User: What is the starting design, and how does it sit on its target, a bacterial RelE/ParE family toxin from a type II toxin-antitoxin system?

Target: MQIRWLPSAAEDLEGIHEYLSSNHPNYAARTIRAIYEAVQGLRRFPYRGRPTSEPGVRVMQLPRSPYLIFYRLHEGAIEVLYIRHGAQDNPL

Starting nanobody: DVQLQESGGGLVQAGGSLRLSCAASGSISDFDVMGWWRQAPGKEREFVARILFGEFIKLADSVKGRFTISIDSAENTLALQMNRLKPEDTAVYYCFAEDDGDYWGQGTQVTVSS

Here is the predicted structure of the unmutated complex.
């Protein structure tokens, strides 16, 4: 099962790294690594995230991190849709 | 314990090209983030290009369409291809890598004459 990062999700990952590099540089790389590895883990456990109110969209929260990863299973692939900070404008 | 060494800098005429390389003492694939920053005389160090996990590329607006960042796993190097160079690109260029720590190279001078 392949992973596809939609442009919006790739931009969110870059934005998270950019923000943390300026504000919390010691955590920047390990935070985006945790996000990236959690997404890679969906190959083995594609239903790990919980369902959302939007049909087909699931959300996964990282341990020890405020980030929420929104994804769907589409046409035999895992599509990463966007990443949100859980303490902000959480649509869920 | 990690060492980064830049090469490929030099003097070039405006409109010309240069290719910078950055060699790492360890496996380059072990870094989550690699990139290039530059510093012109009297200016703050500024972002040029970054690659995350070998796949997510970000370029500064001032270099889009002219510069390309890549990883050569066989050579164990990070590269910056710089085309259509302008005098404003004159700077010391620093290789940057990040995992649990931050690592910087010593810098290589790029000078673009008009």
């Amino acid at each position: 099962m392949q992973i596809r990062w939609l442009p919006s999700a790739a931009e969110d990952l870059e934005g998270i790294h950019e923000y943390l590099s300026s504000n919390h540089p010691n955590y920047a790389a390990r935070t985006i690594r945790a996000i990236y590895e959690a997404v890679q883990g969906l190959r083995r456990f594609p239903y790990r995230g919980r369902p959302t109110s939007e049909p087909g969209v699931r959300v996964m929260q990282l341990p020890r991190s405020p980030y929420l990863i929104f994804y769907r299973l589409h046409e035999g692939a895992i599509e990463v849709l966007y990443i949100r900070h859980g303490a902000q404008d959480n649509p869920l | 314990d990690v060492q980064l060494q830049e090469s490929g800098g030099g003097l070039v005429q405006a409109g010309g090209s240069l290719r910078l390389s950055c060699a790492a003492s360890g496996s380059i694939s072990d870094f989550d983030v690699m990139g290039w920053w530059r510093q012109a005389p009297g200016k703050e160090r500024e972002f040029v290009a970054r690659i995350l996990f070998g796949e997510f590329i970000k370029l500064a607006d001032s270099v889009k369409g002219r510069f390309t960042i890549s990883i050569d796993s066989a050579e164990n190097t990070l590269a910056l291809q710089m085309n259509r160079l302008k005098p404003e690109d004159t700077a010391v260029y620093y290789c940057f890598a990040e995992d649990d720590g931050d690592y910087w190279g010593q810098g290589t001078q790029v000078t673009v004459s008009s």

Reply: All structures and binding outcomes here are computed predictions, not experimental findings. Numbering is sequential along each chain.

The nanobody sits on a mostly helical surface. Its CDR2 residues Leu52, Phe53 and Phe56 cover a hydrophobic patch around target Leu13, Ile32 and Tyr36. Binder Asp32 and Asp100 form salt bridges with target Arg33, while binder Glu98 hydrogen-bonds to target His17. Each step edits the incumbent, the best design so far, and is compared with it.

User: What about alanine in place of Phe53 and asparagine in place of Asp99?

Reply: Phe53 packs against target Leu13, Ile32, Arg33 and Tyr36, while Asp99 grazes Ala29 and Arg33. The pair is predicted to be severely damaging, and no reliable pose emerges. Losing the ring probably hollows out the interface, though the edits are not separated.

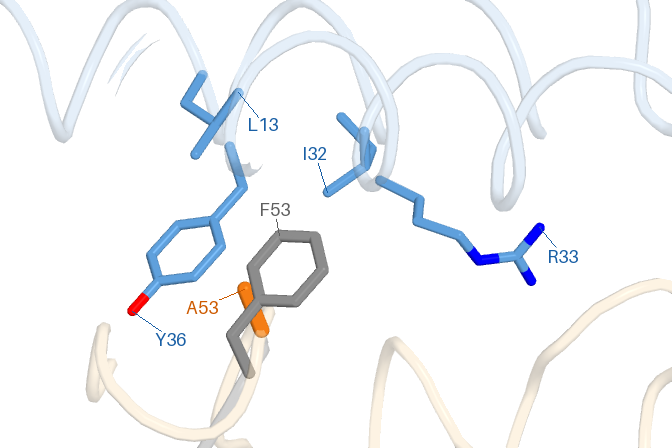
Alanine in place of Phe53 near target Leu13, Ile32, Arg33 and Tyr36, with the old side chain gray, the new orange and target residues blue. The close-ups each come from a single predicted structure, whose polar contacts are dashed; the text follows the consensus of the predictions, so the two can differ.

User: And glutamine in place of Arg50, with isoleucine in place of Glu98?

Reply: Arg50 brushes target Glu14, His17 and Glu18; Glu98 bonds to His17 and rests on Ala29. This variant is expected to be a much weaker binder, with uncertain placement. Isoleucine cannot supply that hydrogen bond, but either edit could be responsible.

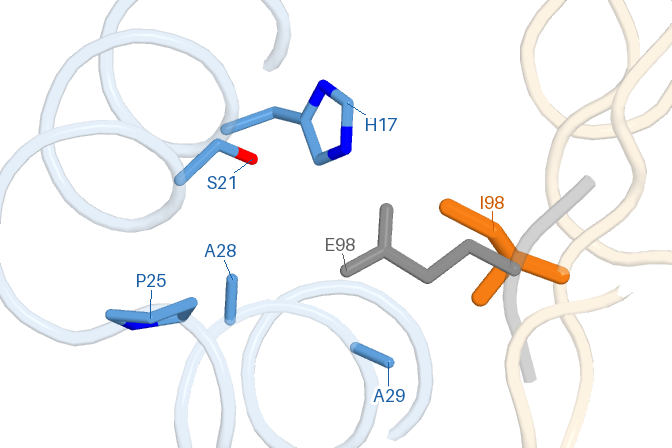
Isoleucine in place of Glu98, near target His17 and Ala29.

User: Arginine in place of Ile57?

Reply: Ile57 only skims target Glu14. The edit is predicted to be tolerated, with little change. Arginine also just skims Glu14, so its charge apparently goes unused. The incumbent stays.

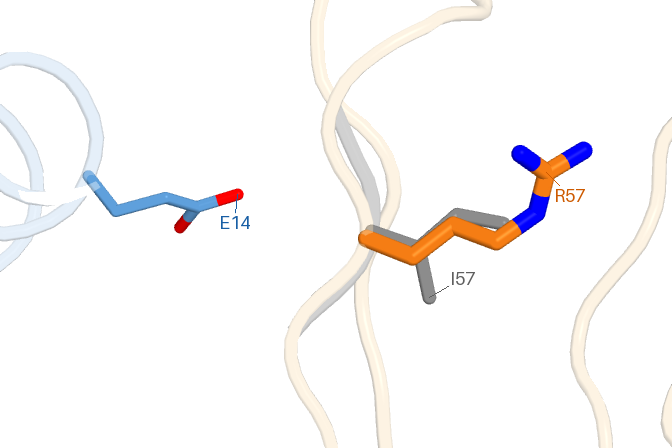
Arginine in place of Ile57, beside target Glu14.

User: Aspartate in place of Ser29, with alanine in place of Phe53?

Reply: Ser29 has no stable contact, whereas Phe53 fills the hydrophobic patch. The design is predicted to bind far more weakly and has no dependable pose. Two steps now share this alanine and this result, casting suspicion on the missing ring.

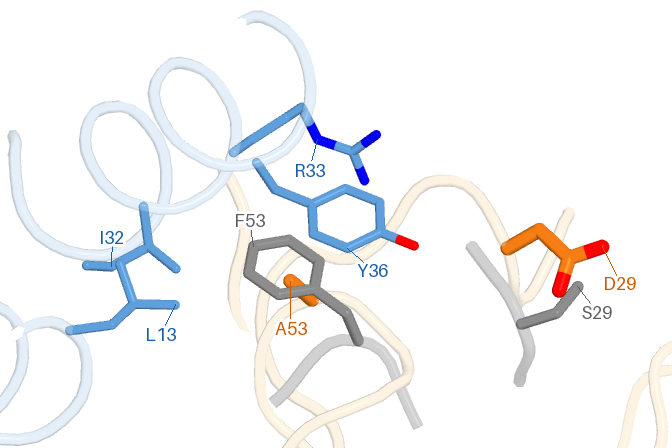
Aspartate in place of Ser29 and alanine in place of Phe53, with target Leu13, Ile32, Arg33 and Tyr36.

User: Glutamate in place of Val33 and leucine in place of Glu55?

Reply: Val33 lies against target His17, and Glu55 packs against and hydrogen-bonds to target Tyr36. Together the edits are predicted to be damaging. Glu33 bonds to His17, but binder Glu98 stops doing so, suggesting competition. Leu55 hardly reaches Tyr36, and binder Leu52 loses some packing.

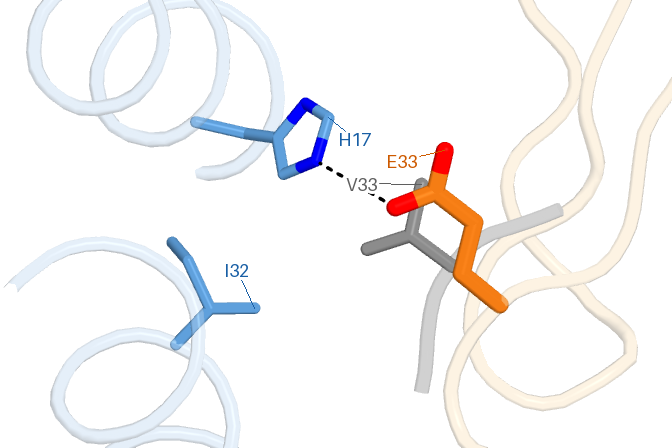
Glutamate in place of Val33, near target His17 and Ile32.

User: Tryptophan in place of Asp32?

Reply: Asp32 rests on target Arg33 and pairs with its charge. The result is expected to be a weaker binder. Tryptophan spreads over target Ala29, Arg30 and Arg33, but both salt bridges to Arg33 disappear, including binder Asp100's. The ring may be too bulky here.

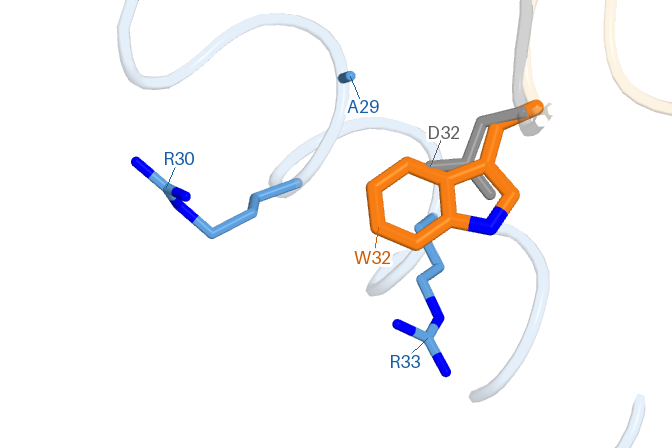
Tryptophan in place of Asp32, with target Ala29, Arg30 and Arg33.

User: Phenylalanine in place of Lys58?

Reply: Lys58 makes only glancing contact with target Glu14. This design is predicted to bind much more tightly and becomes the incumbent. The ring lies across target Ala10, Glu11 and Glu14, probably burying alanine and the glutamates' nonpolar stems. Binder Asp32 also gains packing on target Ala29, while binder Glu55 loses its packing on Tyr36.

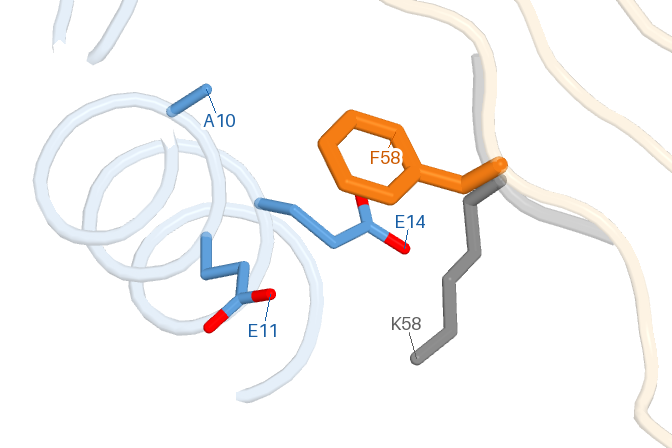
Phenylalanine in place of Lys58, with target Ala10, Glu11 and Glu14.

User: Tyrosine in place of Asp32 and alanine in place of Leu52?

Reply: Asp32 now meets target Ala29 and Arg33, and Leu52 contacts Leu13 and Ile32. The combination is predicted to be highly damaging, leaving no trustworthy pose. Added bulk at 32 and a cavity at 52 are both plausible causes.

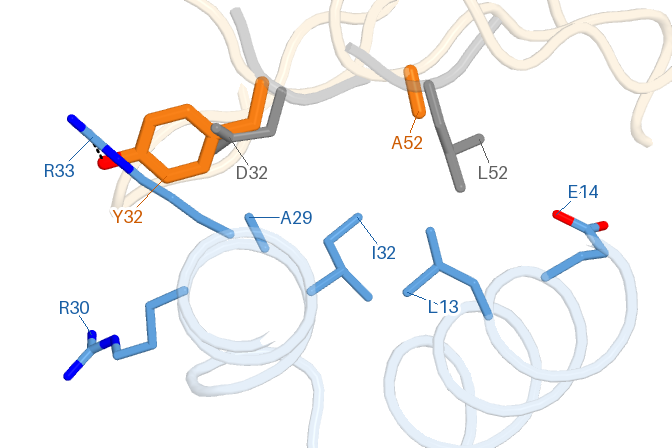
Tyrosine in place of Asp32 and alanine in place of Leu52, near target Leu13, Ile32 and Arg33.

User: Glutamate in place of Asp100?

Reply: Asp100 forms a salt bridge with target Arg33. The variant is predicted to bind more weakly. Glutamate pairs with target Arg30 instead, and binder Asp32 leaves Ala29. With the charge unchanged, the extra length seems to be the problem.

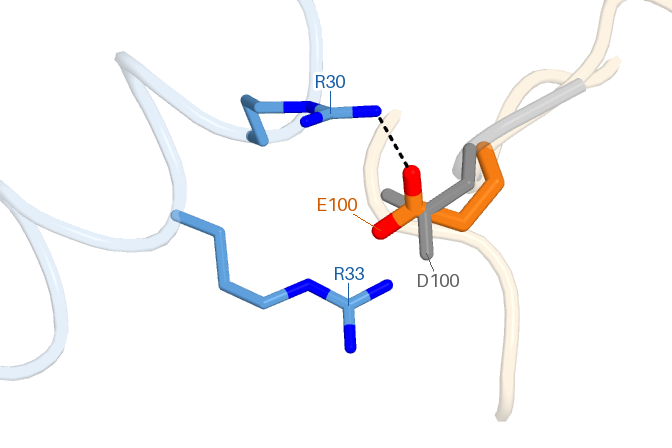
Glutamate in place of Asp100, with target Arg30 and Arg33.

User: Isoleucine in place of Val33 and methionine in place of Phe58?

Reply: Val33 touches target His17, and Phe58 covers Ala10, Glu11 and Glu14. A far weaker binder is expected. Ile33 adds contacts with target Ala29 and Ile32, but Met58 only brushes Glu14 and Glu18, and binder Arg50 loses a salt bridge to Glu14. The new packing may not make up for the ring.

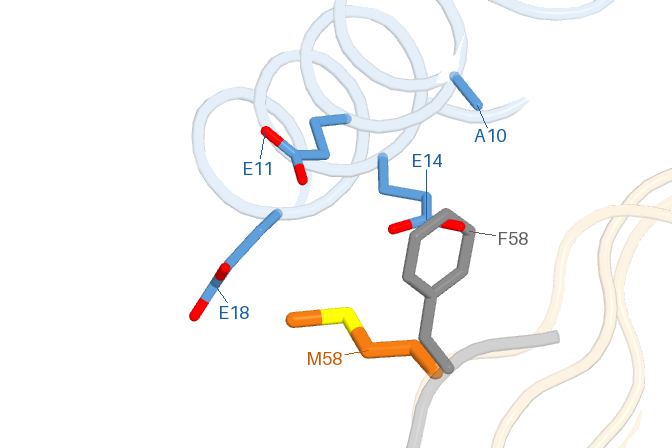
Methionine in place of Phe58, with target Ala10, Glu11, Glu14 and Glu18.

User: Tryptophan in place of Phe53?

Reply: Phe53 sits among target Leu13, Ile32, Arg33 and Tyr36. The edit is predicted to be very damaging. Tryptophan touches the same residues, so the contacts do not explain this; perhaps the larger ring fits poorly.

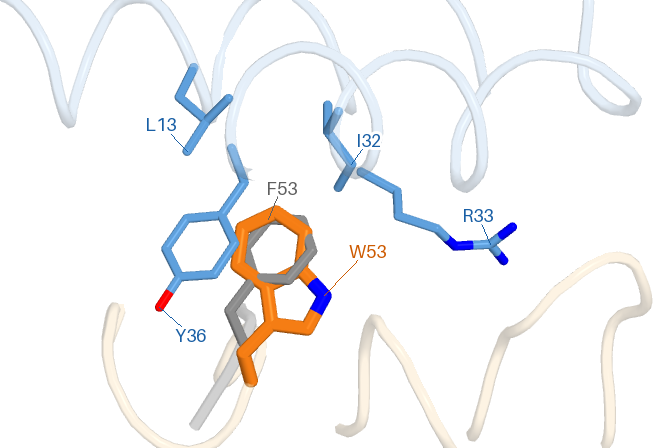
Tryptophan in place of Phe53, among target Leu13, Ile32, Arg33 and Tyr36.

User: Asparagine in place of both Asp99 and Gly101?

Reply: Asp99 grazes target Ala29 and Arg33, and Gly101 has no lasting contact. This design is expected to be a stronger binder and becomes the incumbent, keeping Phe58. Both asparagines contact the target as little as their predecessors, so the cause is unclear, and neither can be credited alone.

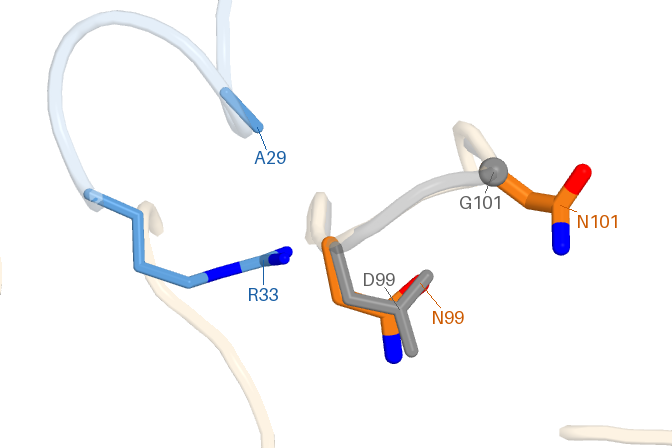
Asparagine in place of Asp99 and Gly101, with target Ala29 and Arg33.

User: Phenylalanine in place of Leu52 and leucine in place of Phe53?

Reply: Leu52 packs against target Leu13, Glu14 and Ile32, beside Phe53 in the hydrophobic patch. The swap is predicted to bind much more weakly. Phe52 adds target His17, but Leu53 misses Leu13 and Ile32, and binder Phe56 and Phe58 lose some packing. Where the ring sits apparently matters.

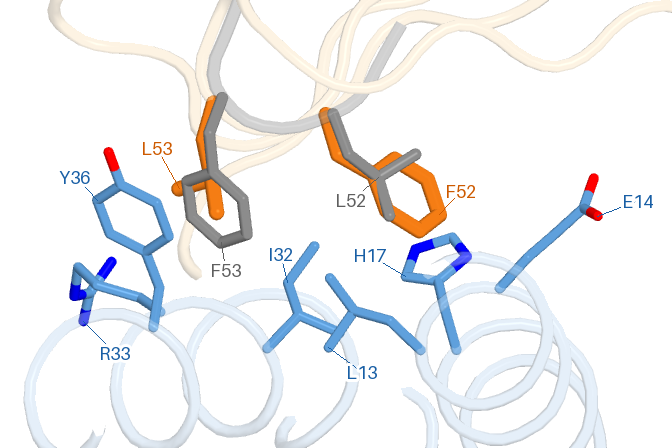
Phenylalanine in place of Leu52 and leucine in place of Phe53, near target Leu13, His17, Ile32 and Tyr36.

User: Leucine in place of Phe58?

Reply: Phe58 spans target Ala10, Glu11 and Glu14. Leucine is predicted to be strongly damaging. Like methionine, it merely skims target Glu14 and Glu18, suggesting that this surface needs a broad, flat ring rather than just a hydrophobic group.

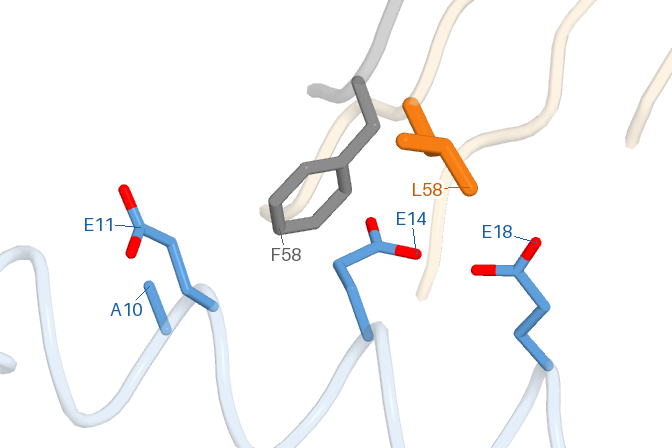
Leucine in place of Phe58, with target Ala10, Glu11, Glu14 and Glu18.

User: Leucine in place of Val33 and threonine in place of Asp100?

Reply: Val33 contacts target His17, and Asp100 pairs with Arg33. The variant is expected to be a much weaker binder. Leu33 still meets His17, but neutral Thr100 scarcely touches Arg33, and binder Leu52 slips off Glu14 and Ile32. Crowding, lost charge or both could be responsible.

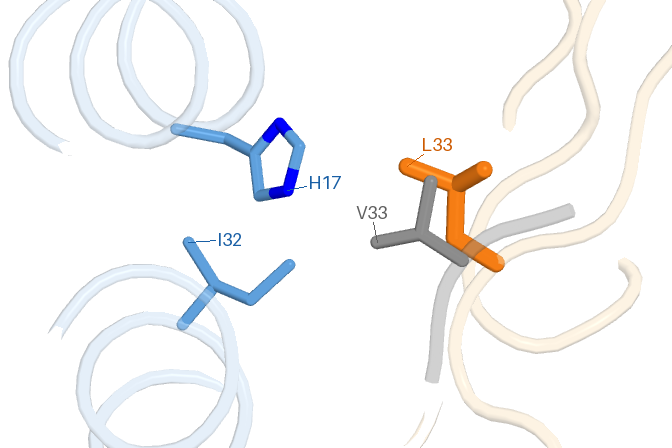
Leucine in place of Val33, near target His17 and Ile32.

User: Proline in place of Arg50?

Reply: Arg50 forms a salt bridge with target Glu14 in the incumbent. Proline is predicted to be severely damaging, with no credible pose. It removes the charge and may also distort the strand leading into the CDR2 loop.

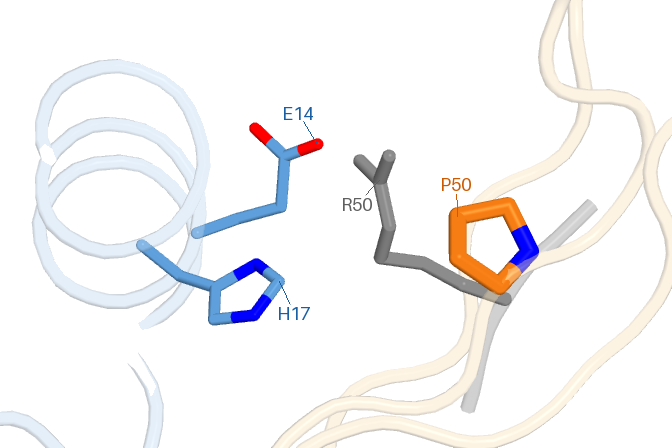
Proline in place of Arg50, laid onto the incumbent's pose near target Glu14 and His17.

User: Glycine in place of Asp32 and tyrosine in place of Phe53?

Reply: Asp32 contacts target Ala29 and Arg33, and Phe53 occupies the hydrophobic patch. This design is predicted to bind far more weakly. Gly32 makes no stable contact, Tyr53 misses target Leu13, and binder Leu52 and Phe58 lose some packing. The hydroxyl may suit the patch poorly, or glycine may loosen CDR1.

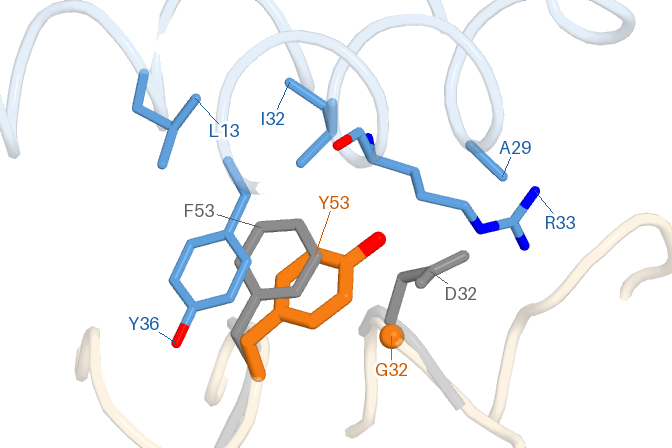
Glycine in place of Asp32 and tyrosine in place of Phe53, near target Leu13, Ile32, Arg33 and Tyr36.

User: Isoleucine in place of Glu98, by itself?

Reply: Glu98 packs against target His17 and Ala29, hydrogen-bonding to the histidine and to the alanine's backbone. A far weaker binder is expected, and no reliable pose is found. Isoleucine's side chain can make neither bond, so Glu98 looks like a polar anchor.

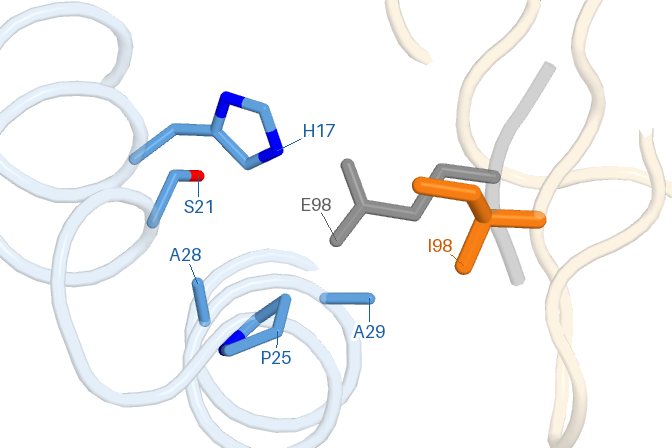
Isoleucine in place of Glu98, with target His17, Ser21, Pro25, Ala28 and Ala29.

User: Alanine in place of Asp32?

Reply: Asp32 rests on target Ala29 and forms a salt bridge with Arg33. The edit is predicted to be tolerated, ranking about level, so the incumbent stays. Ala32 packs against target Ile32, and binder Asp30 gains a backbone hydrogen bond to Arg33. These may offset the loss of both salt bridges to Arg33, from Asp32 and Asp100.

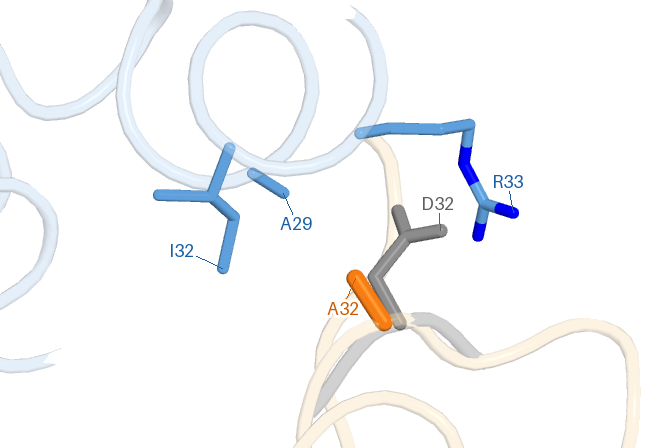
Alanine in place of Asp32, with target Ala29, Ile32 and Arg33.

User: Which design is best overall?

Reply: The one carrying Phe58, Asn99 and Asn101. It is predicted to bind much more tightly than the starting design, with a confidently modelled interface.

Final nanobody: DVQLQESGGGLVQAGGSLRLSCAASGSISDFDVMGWWRQAPGKEREFVARILFGEFIFLADSVKGRFTISIDSAENTLALQMNRLKPEDTAVYYCFAENDNDYWGQGTQVTVSS

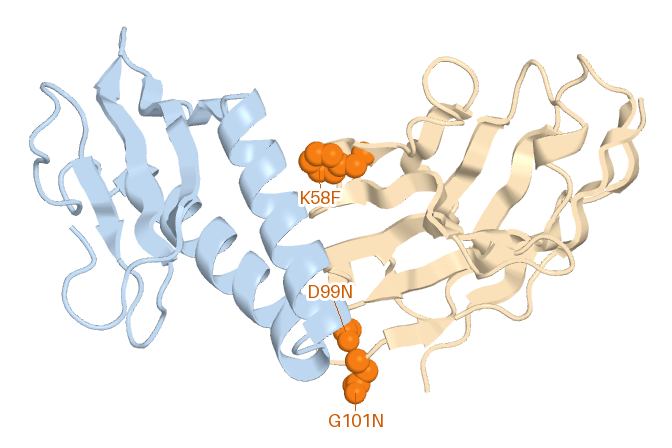
The final complex, with the target pale blue, the binder pale orange and side chains that differ from the start as orange spheres.

User: What does this target want from a binder?

Reply: The predictions favor a closely fitted hydrophobic CDR2. Binder Leu52, Phe53 and Phe56 cover the patch around target Leu13, Ile32 and Tyr36, although Phe56 is never varied. Phe58 extends that cover over target Ala10, Glu11 and Glu14.

Around this core, they favor binder Glu98 bonding to target His17 and Ala29, Arg50 paired with target Glu14, and the short acid Asp100 facing target Arg33. Binder position 32 accepts aspartate or alanine. Val33 and Glu55 are sensible to keep, though they only change alongside other edits.

The predictions disfavor tryptophan at binder position 32 or 53, leucine at 58, proline at 50, isoleucine at 98 and glutamate at 100. Every design without Phe53 fares much worse, so that ring appears to need its exact size and shape.